Q: An arginine sits on one of the target's strands, in a site it shares with leucines, glutamines and glutamates. The target is a bacterial DUF3261 domain-containing protein: MFRLSFCLCVLLVGCATQAPPAPVAAADTLPPLRLSPASLGRSLSLQQRLTFLADGRQRSVEALLEADPQQVQLLVLAMGQTGSRLRWDGQTLQEQRAAWLPPQVQGARVLDDLQLSLWPAPAIQAALPAGWQLQADGDHRVLSHDGQPRWTMQRLAADTIRLDNLVQGYQLTIETAAEAVPSDVPAQ

The starting minibinder has 86 residues: MLSDDEIERIFLEKSRERFGDRLSEEEKRKLAKKLLRFFKQSIKFQKEFGAEYNLENALSFFNQYARFWERRIFGDFSDDFADLNQ

Backbone model:
Amino acid sequence: MFRLSFCLCVLLVGCATQAPPAPVAAADTLPPLRLSPASLGRSLSLQQRLTFLADGRQRSVEALLEADPQQVQLLVLAMGQTGSRLRWDGQTLQEQRAAWLPPQVQGARVLDDLQLSLWPAPAIQAALPAGWQLQADGDHRVLSHDGQPRWTMQRLAADTIRLDNLVQGYQLTIETAAEAVPSDVPAQ
Amino acid sequence: MLSDDEIERIFLEKSRERFGDRLSEEEKRKLAKKLLRFFKQSIKFQKEFGAEYNLENALSFFNQYARFWERRIFGDFSDDFADLNQ
């Protein structure tokens, strides 16, 4: 019954009035962020609704993000089913994907979007490869390659941000549940 | 139809079944309260898709999030890869 149409993200750019002067080259991916868990500078336990808009189609998933100085873990749920689980410990990214997810839908991309949105701007800037730059203020972030915007974020409300992946052609709205963070489950 | 207290009790019962002695009773009660808070928010997030506050959805939620917390608590993430394709 439940269908994840993230395949549309791979098809996103095809009909957008034919990208203007810059060709979409083989290097038209965002750099994979591998920000250390410690560079977040705090611990987080967030429950979020992620709403993707691509090719006029909208779908929502839920994400649980758990981050501390040693690791980041992400659980992505769609319609009550686990679509992706991943763990990043600063050295190794482990990801498990449900067989029903389209191959173009990647939990690692969601993790990258979350890191770009949540990590301190100086930590992101320090990790960017040559040719990439982040401009950030309190309400906006723009990731550019050689002066060309590739990814943007703006804060729409205290609990809501919208980002645009201009390379893969989707919007993502992230709504974070108000301070329902359960830090009191014994991990020890 | 089910109350918050009933759902929390169901989460506690399922936590006892799943975790046994690996969690103390206090830890299971804390987990049940956390699961209730997360479940209520998950229903809100998915309300436009017909998600309802009921037993079937609570049990499905337990299976997804209790396993996530289990892996976090015990640290064995590598065993999780087999479950997504069952």
């Amino acid at each position: 019954m439940f269908r994840l149409s993230f395949c549309l993200c791979v098809l996103l750019v095809g009909c957008a009035t034919q990208a203007p002067p810059a060709p979409v080259a083989a290097a038209d991916t965002l750099p994979p962020l591998r920000l250390s868990p410690a560079s977040l500078g705090r611990s987080l336990s967030l429950q979020q609704r992620l709403t993707f808009l691509a090719d006029g189609r909208q779908r929502s998933v839920e994400a649980l993000l758990e981050a501390d100085p040693q690791q980041v873990q992400l659980l992505v749920l769609a319609m009550g089913q686990t679509g992706s689980r991943l763990r990043w410990d600063g050295q190794t990214l482990q990801e498990q994907r449900a067989a029903w997810l389209p191959p173009q839908v990647q939990g690692a991309r969601v993790l990258d979007d979350l890191q770009l949105s949540l990590w301190p701007a100086p930590a992101i800037q320090a990790a960017l490869p040559a040719g990439w730059q982040l401009q950030a203020d309190g309400d906006h972030r723009v990731l550019s390659h050689d002066g060309q915007p590739r990814w943007t974020m703006q804060r729409l409300a205290a609990d809501t941000i919208r980002l645009d992946n201009l390379v893969q052609g989707y919007q993502l709205t992230i709504e974070t549940a108000a301070e329902a963070v359960p830090s009191d489950v014994p991990a020890q | 139809m089910l109350s918050d207290d009933e759902i929390e009790r169901i989460f506690l019962e399922k936590s006892r079944e799943r975790f046994g002695d690996r969690l103390s009773e206090e830890e299971k009660r804390k987990l049940a309260k956390k699961l209730l808070r997360f479940f209520k928010q998950s229903i809100k997030f998915q309300k436009e898709f017909g998600a309802e506050y009921n037993l079937e959805n609570a049990l499905s939620f337990f299976n997804q999030y209790a396993r996530f917390w289990e892996r976090r608590i015990f640290g064995d993430f590598s065993d999780d890869f087999a479950d997504l394709n069952q």

How are its variants judged?

A: Structures and outcomes alike come from computation, and none is measured experimentally. Each candidate is made from the template, the best design so far, and compared with it.

Q: The binder's loop residue D80 makes a backbone hydrogen bond to that arginine, target R85. Is D80E likely to strengthen binding?

A: No, it is probably neutral, and the template stays. E80 has no steady target contact, which suggests the bond is dispensable.

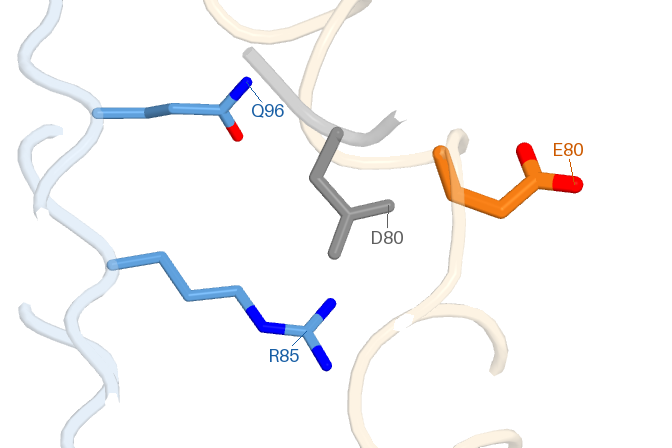
D80E near target R85 and Q96, with the old side chain gray, the new one orange and target residues blue. Throughout, dashed lines are the polar contacts of just the one model drawn; the text counts only contacts that most of the models share.

Q: F45, in the binder's second helix, lies against target Q47, Q48, R49, E62 and A177, with a backbone hydrogen bond to R49. Does F45W damage binding?

A: It doesn't; predicted binding improves greatly, and this becomes the template. W45 touches the same residues, and its larger ring probably covers them more fully. That apparently outweighs losing the backbone bond and the polar links from binder Q46 and E48.

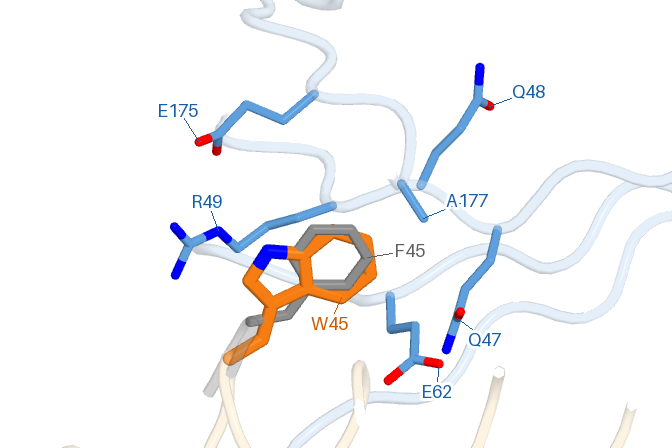
F45W among target Q47, Q48, R49, E62 and A177.

Q: F81, in the fourth helix, rests on target Q96 and R97. How would binding shift with F81P?

A: It would probably not shift. Proline makes no lasting contact, so the ring's packing seems to contribute little.

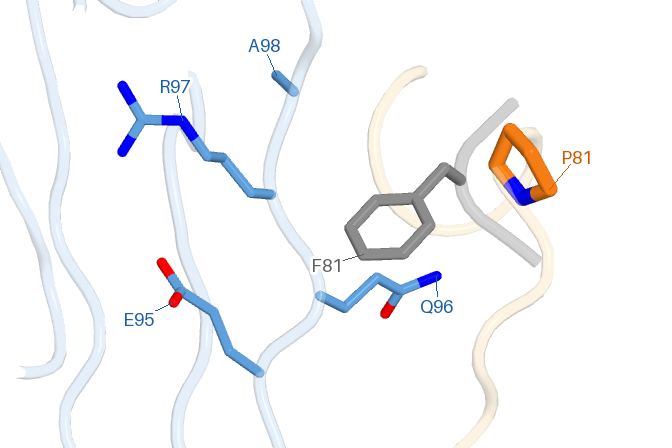
F81P beside target E95, Q96, R97 and A98.

Q: Binder N85, in the same helix, only grazes target A98 and W100. Is N85D likely to help?

A: No, probably neutral. The aspartate just brushes target R97, perhaps too lightly for its charge to count.

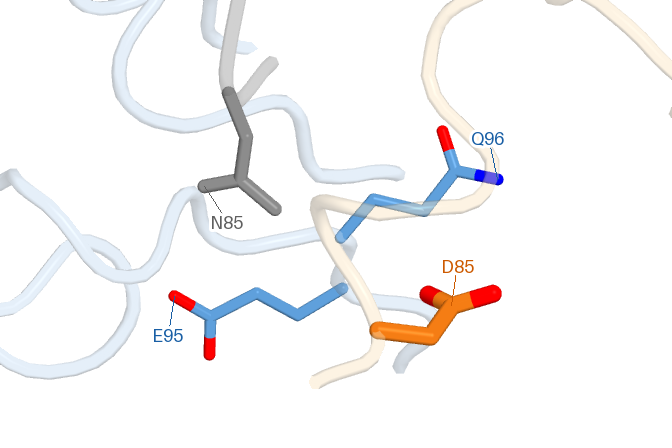
N85D near target E95 and Q96, with the old binder laid onto the new pose.

Q: R67, in the third helix, presses against the similarly charged target R85, while loop residue S78 skims target Q96. Does R67Y/S78T harm binding?

A: It doesn't; modelled binding is stable. Y67 hardly reaches R85, and T78 makes a backbone hydrogen bond to Q96. Lost packing may cancel any relief from repulsion.

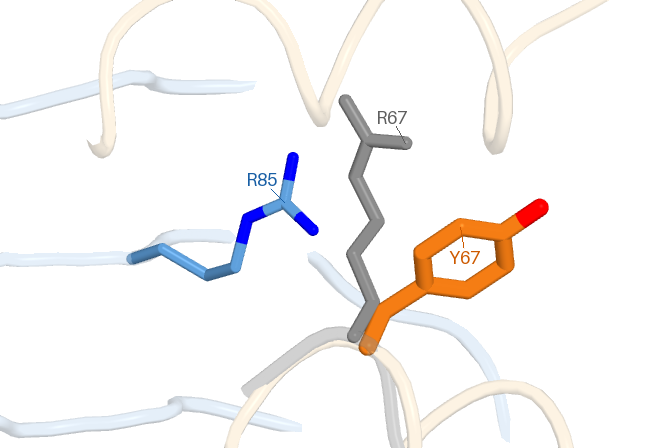
R67Y next to target R85.

Q: R37, in the second helix, leans on target E179. What would R37E do to binding?

A: It would likely weaken, so R37 stays. E37 only grazes target Q47, and binder F38 loses its contact with target L64. A negative charge is plausibly unwelcome beside E179.

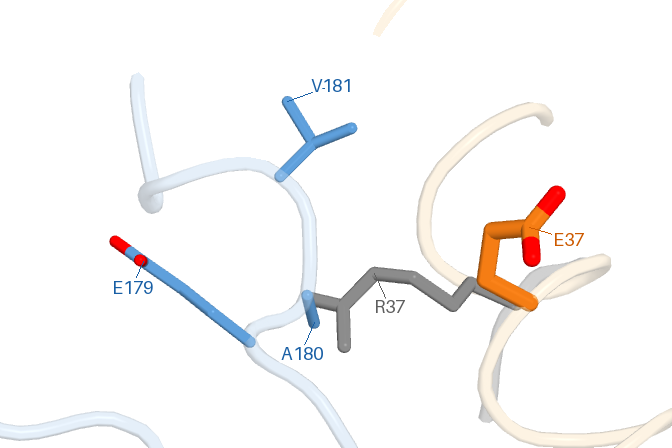
R37E near target E179, A180 and V181.

Q: Binder L23 lies in a loop with no steady target contact. Is L23F likely to strengthen binding?

A: No, probably neutral. Phenylalanine doesn't engage the target either, which would explain it.

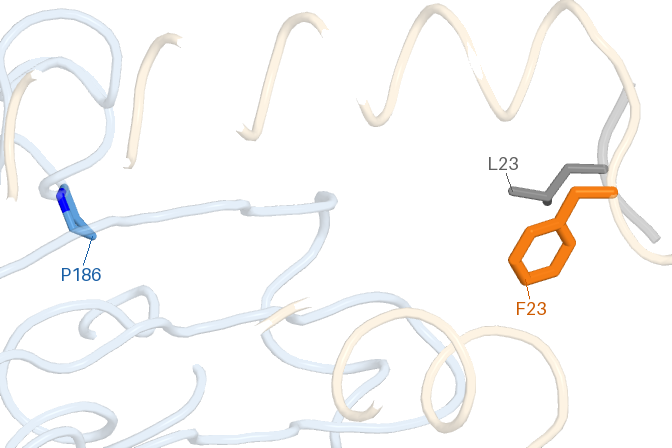
L23F with target P186.

Q: R71, in the third helix, holds its positive charge near target R85. Does R71D damage binding?

A: It doesn't; computed binding improves, and the substitution joins W45 in the template. D71 forms a salt bridge with R85, and binder F81 now touches that arginine too. Turning repulsion into attraction is the likely cause.

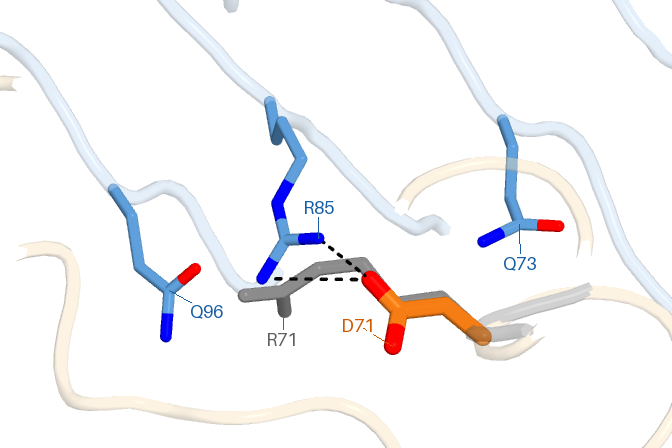
R71D with target Q73, R85 and Q96.

Q: Binder loop residue D76 has no stable partner on the target. How would binding respond to D76T?

A: It would probably stay level. T76 brushes target Q73 and R87, seemingly too faintly to matter.

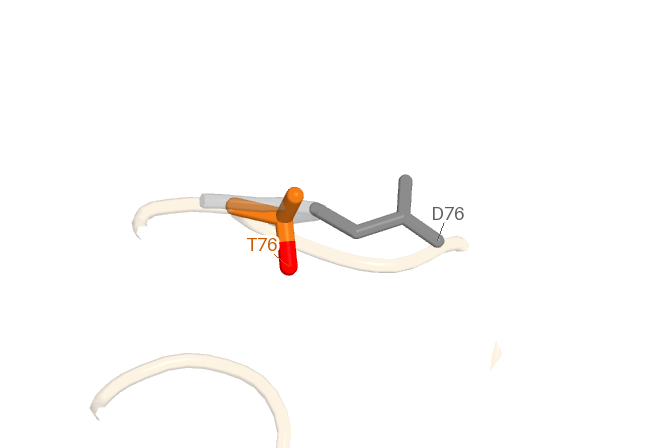
D76T, with no target residue close enough to draw.

Q: Q64, in the third helix, hydrogen-bonds to target T82 and the backbone of G80 and T82, and touches Q81. Binder F81 lies on target R85 and Q96. Is Q64R/F81P likely to tighten binding?

A: No, probably neutral. R64 keeps the G80 and Q81 contacts but loses T82, and P81 scarcely meets target R97. New contacts from binder F77 and D80 may compensate.

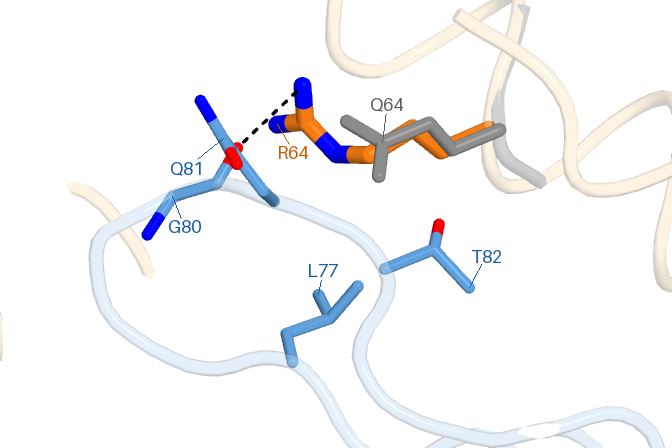
Q64R among target L77, G80, Q81 and T82.

Q: W69, also in the third helix, makes glancing contact with target E66. Does W69E hurt binding?

A: It doesn't; predicted binding holds, though the template is unchanged. E69 puts like charge near E66, and binder R72 loses its salt bridges to target E66 and D68. The contacts don't explain why this is tolerated.

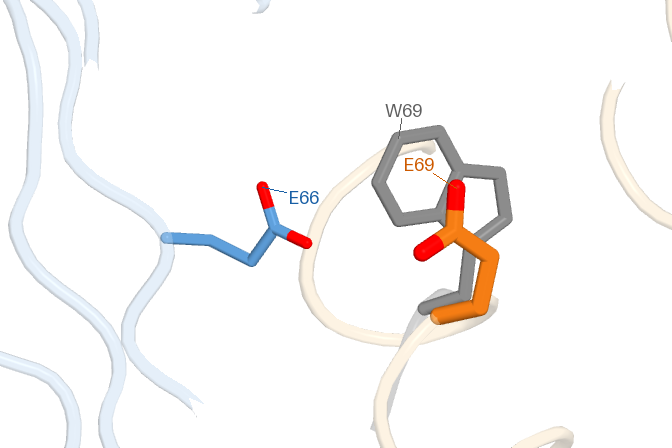
W69E beside target E66.

Q: Binder F68 sits against target L64, E66, Q73, L74 and L75, and binder S78 makes backbone hydrogen bonds to target R85 and Q96. How would binding shift with F68M/S78G?

A: It would probably strengthen, and both enter the template. M68 touches E66, Q73 and L75, with a backbone hydrogen bond to Q73, while G78 keeps the bond to Q96. Binder F61 gains contact with target L77, and binder F77 with target E95. Flexible methionine may let the third helix settle better, but this candidate alone cannot apportion credit.

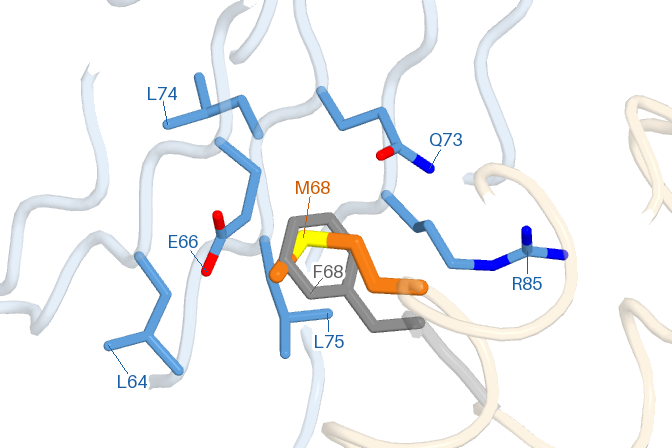
F68M among target L64, E66, Q73, L74 and L75.

Q: Binder E56 makes no steady contact, and M68, along the same helix, meets target E66, Q73 and L75. Is E56I/M68F likely to strengthen binding?

A: No, it probably weakens it, and neither is kept. I56 finds no partner. F68 regains target L64 and L74, but binder G78 loses its bond to target Q96, and binder L84 leaves target T82. The ring may fit less well despite touching more, although E56I could share the blame.

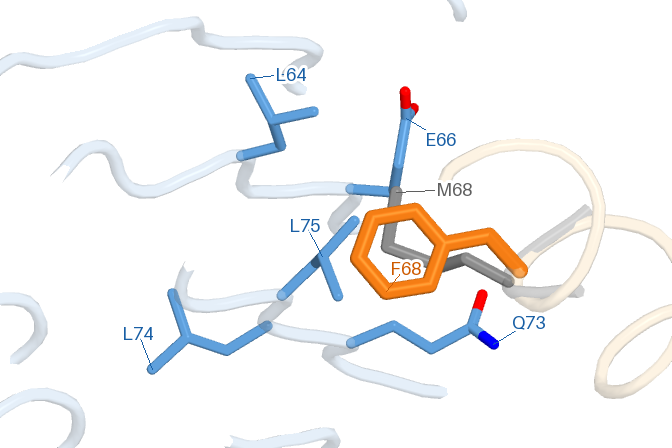
M68F among target L64, E66, Q73, L74 and L75.

Q: Binder Q64 now contacts target L77, Q81 and T82 and hydrogen-bonds to G80 and T82. Binder loop residue D79 grazes target Q96. Does Q64H/D79L damage binding?

A: It does; modelled binding suffers, so the template stands. H64 keeps those contacts except the bond to G80, L79 skims target R85, and binder F61 and G78 lose contacts. Histidine may imitate glutamine imperfectly, or leucine may unsettle the loop; the effects aren't separated.

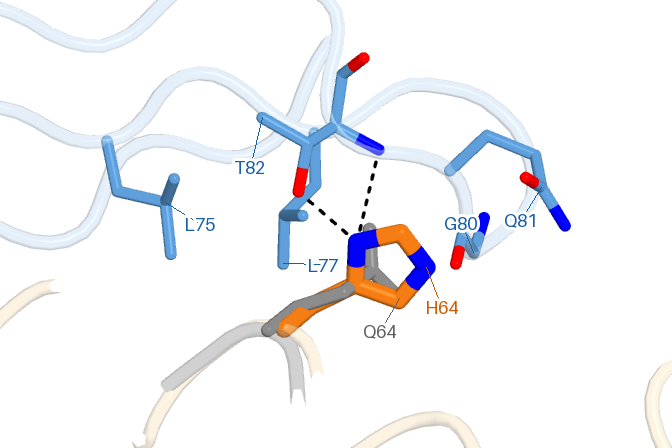
Q64H near target L75, L77, G80, Q81 and T82.

Q: D5, in the binder's first helix, has no consistent target contact. How would D5E affect binding?

A: It would probably not shift. E5 keeps the charge and likewise stays clear of the target.

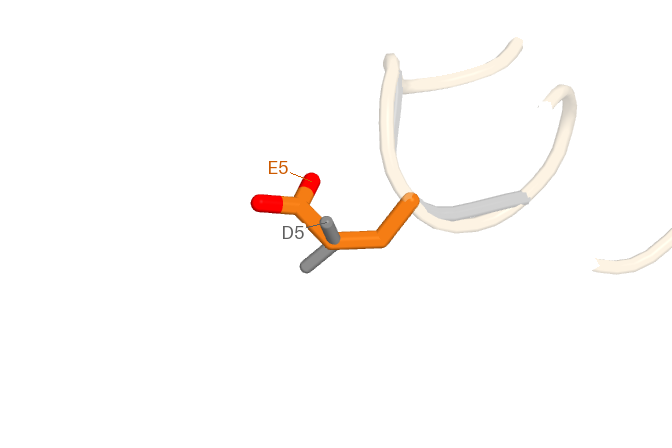
D5E, with no target residue near enough to show.

Q: Binder G78 makes a backbone hydrogen bond to target Q96. Is G78S likely to improve binding?

A: No, probably neutral, so glycine stays. Serine keeps that bond and restores one to target R85. Since undoing S78G costs nothing evident, the gain from F68M/S78G probably belongs to methionine.

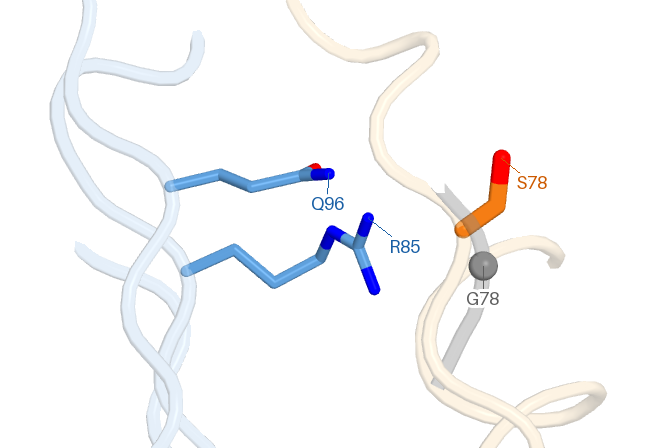
G78S beside target R85 and Q96.

Q: Which design comes out best overall?

A: The one carrying F45W/F68M/R71D/S78G. Its interface is modelled with confidence, and it is predicted to bind far better than the start: MLSDDEIERIFLEKSRERFGDRLSEEEKRKLAKKLLRFFKQSIKWQKEFGAEYNLENALSFFNQYARMWEDRIFGDFGDDFADLNQ

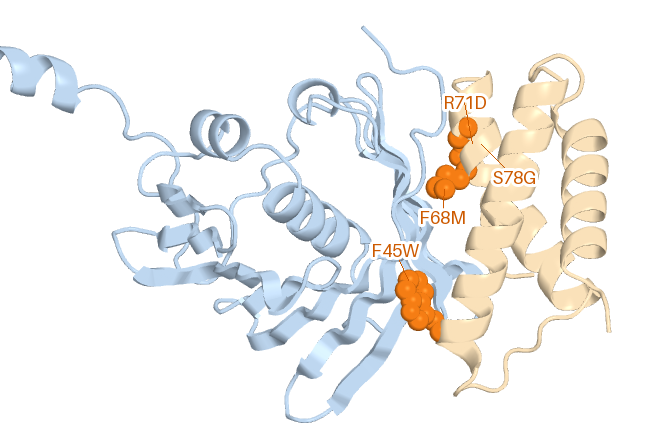
The whole final complex, with the target pale blue, the binder pale orange and side chains that differ from the start as orange spheres.

Q: What does this target want from a binder?

A: The predictions favor a broad aromatic at binder position 45, with tryptophan covering the target's Q47 to R49 stretch, E62 and A177. They prefer flexible methionine to phenylalanine at binder position 68, over target E66, Q73 and L75, and an acidic side chain at binder position 71, facing target R85.

Around these, the modelled interface places binder F38, F61 and Y65 on target L64, binder Q64 in hydrogen bonds with target G80 and T82, and binder F77 across the target strands bearing R85 and Q96.

The predictions argue against glutamate at binder position 37, near the target's E179 loop, and against the pairs E56I/M68F and Q64H/D79L. They show little to gain from the substitutions tried at the fringe of the interface or away from it.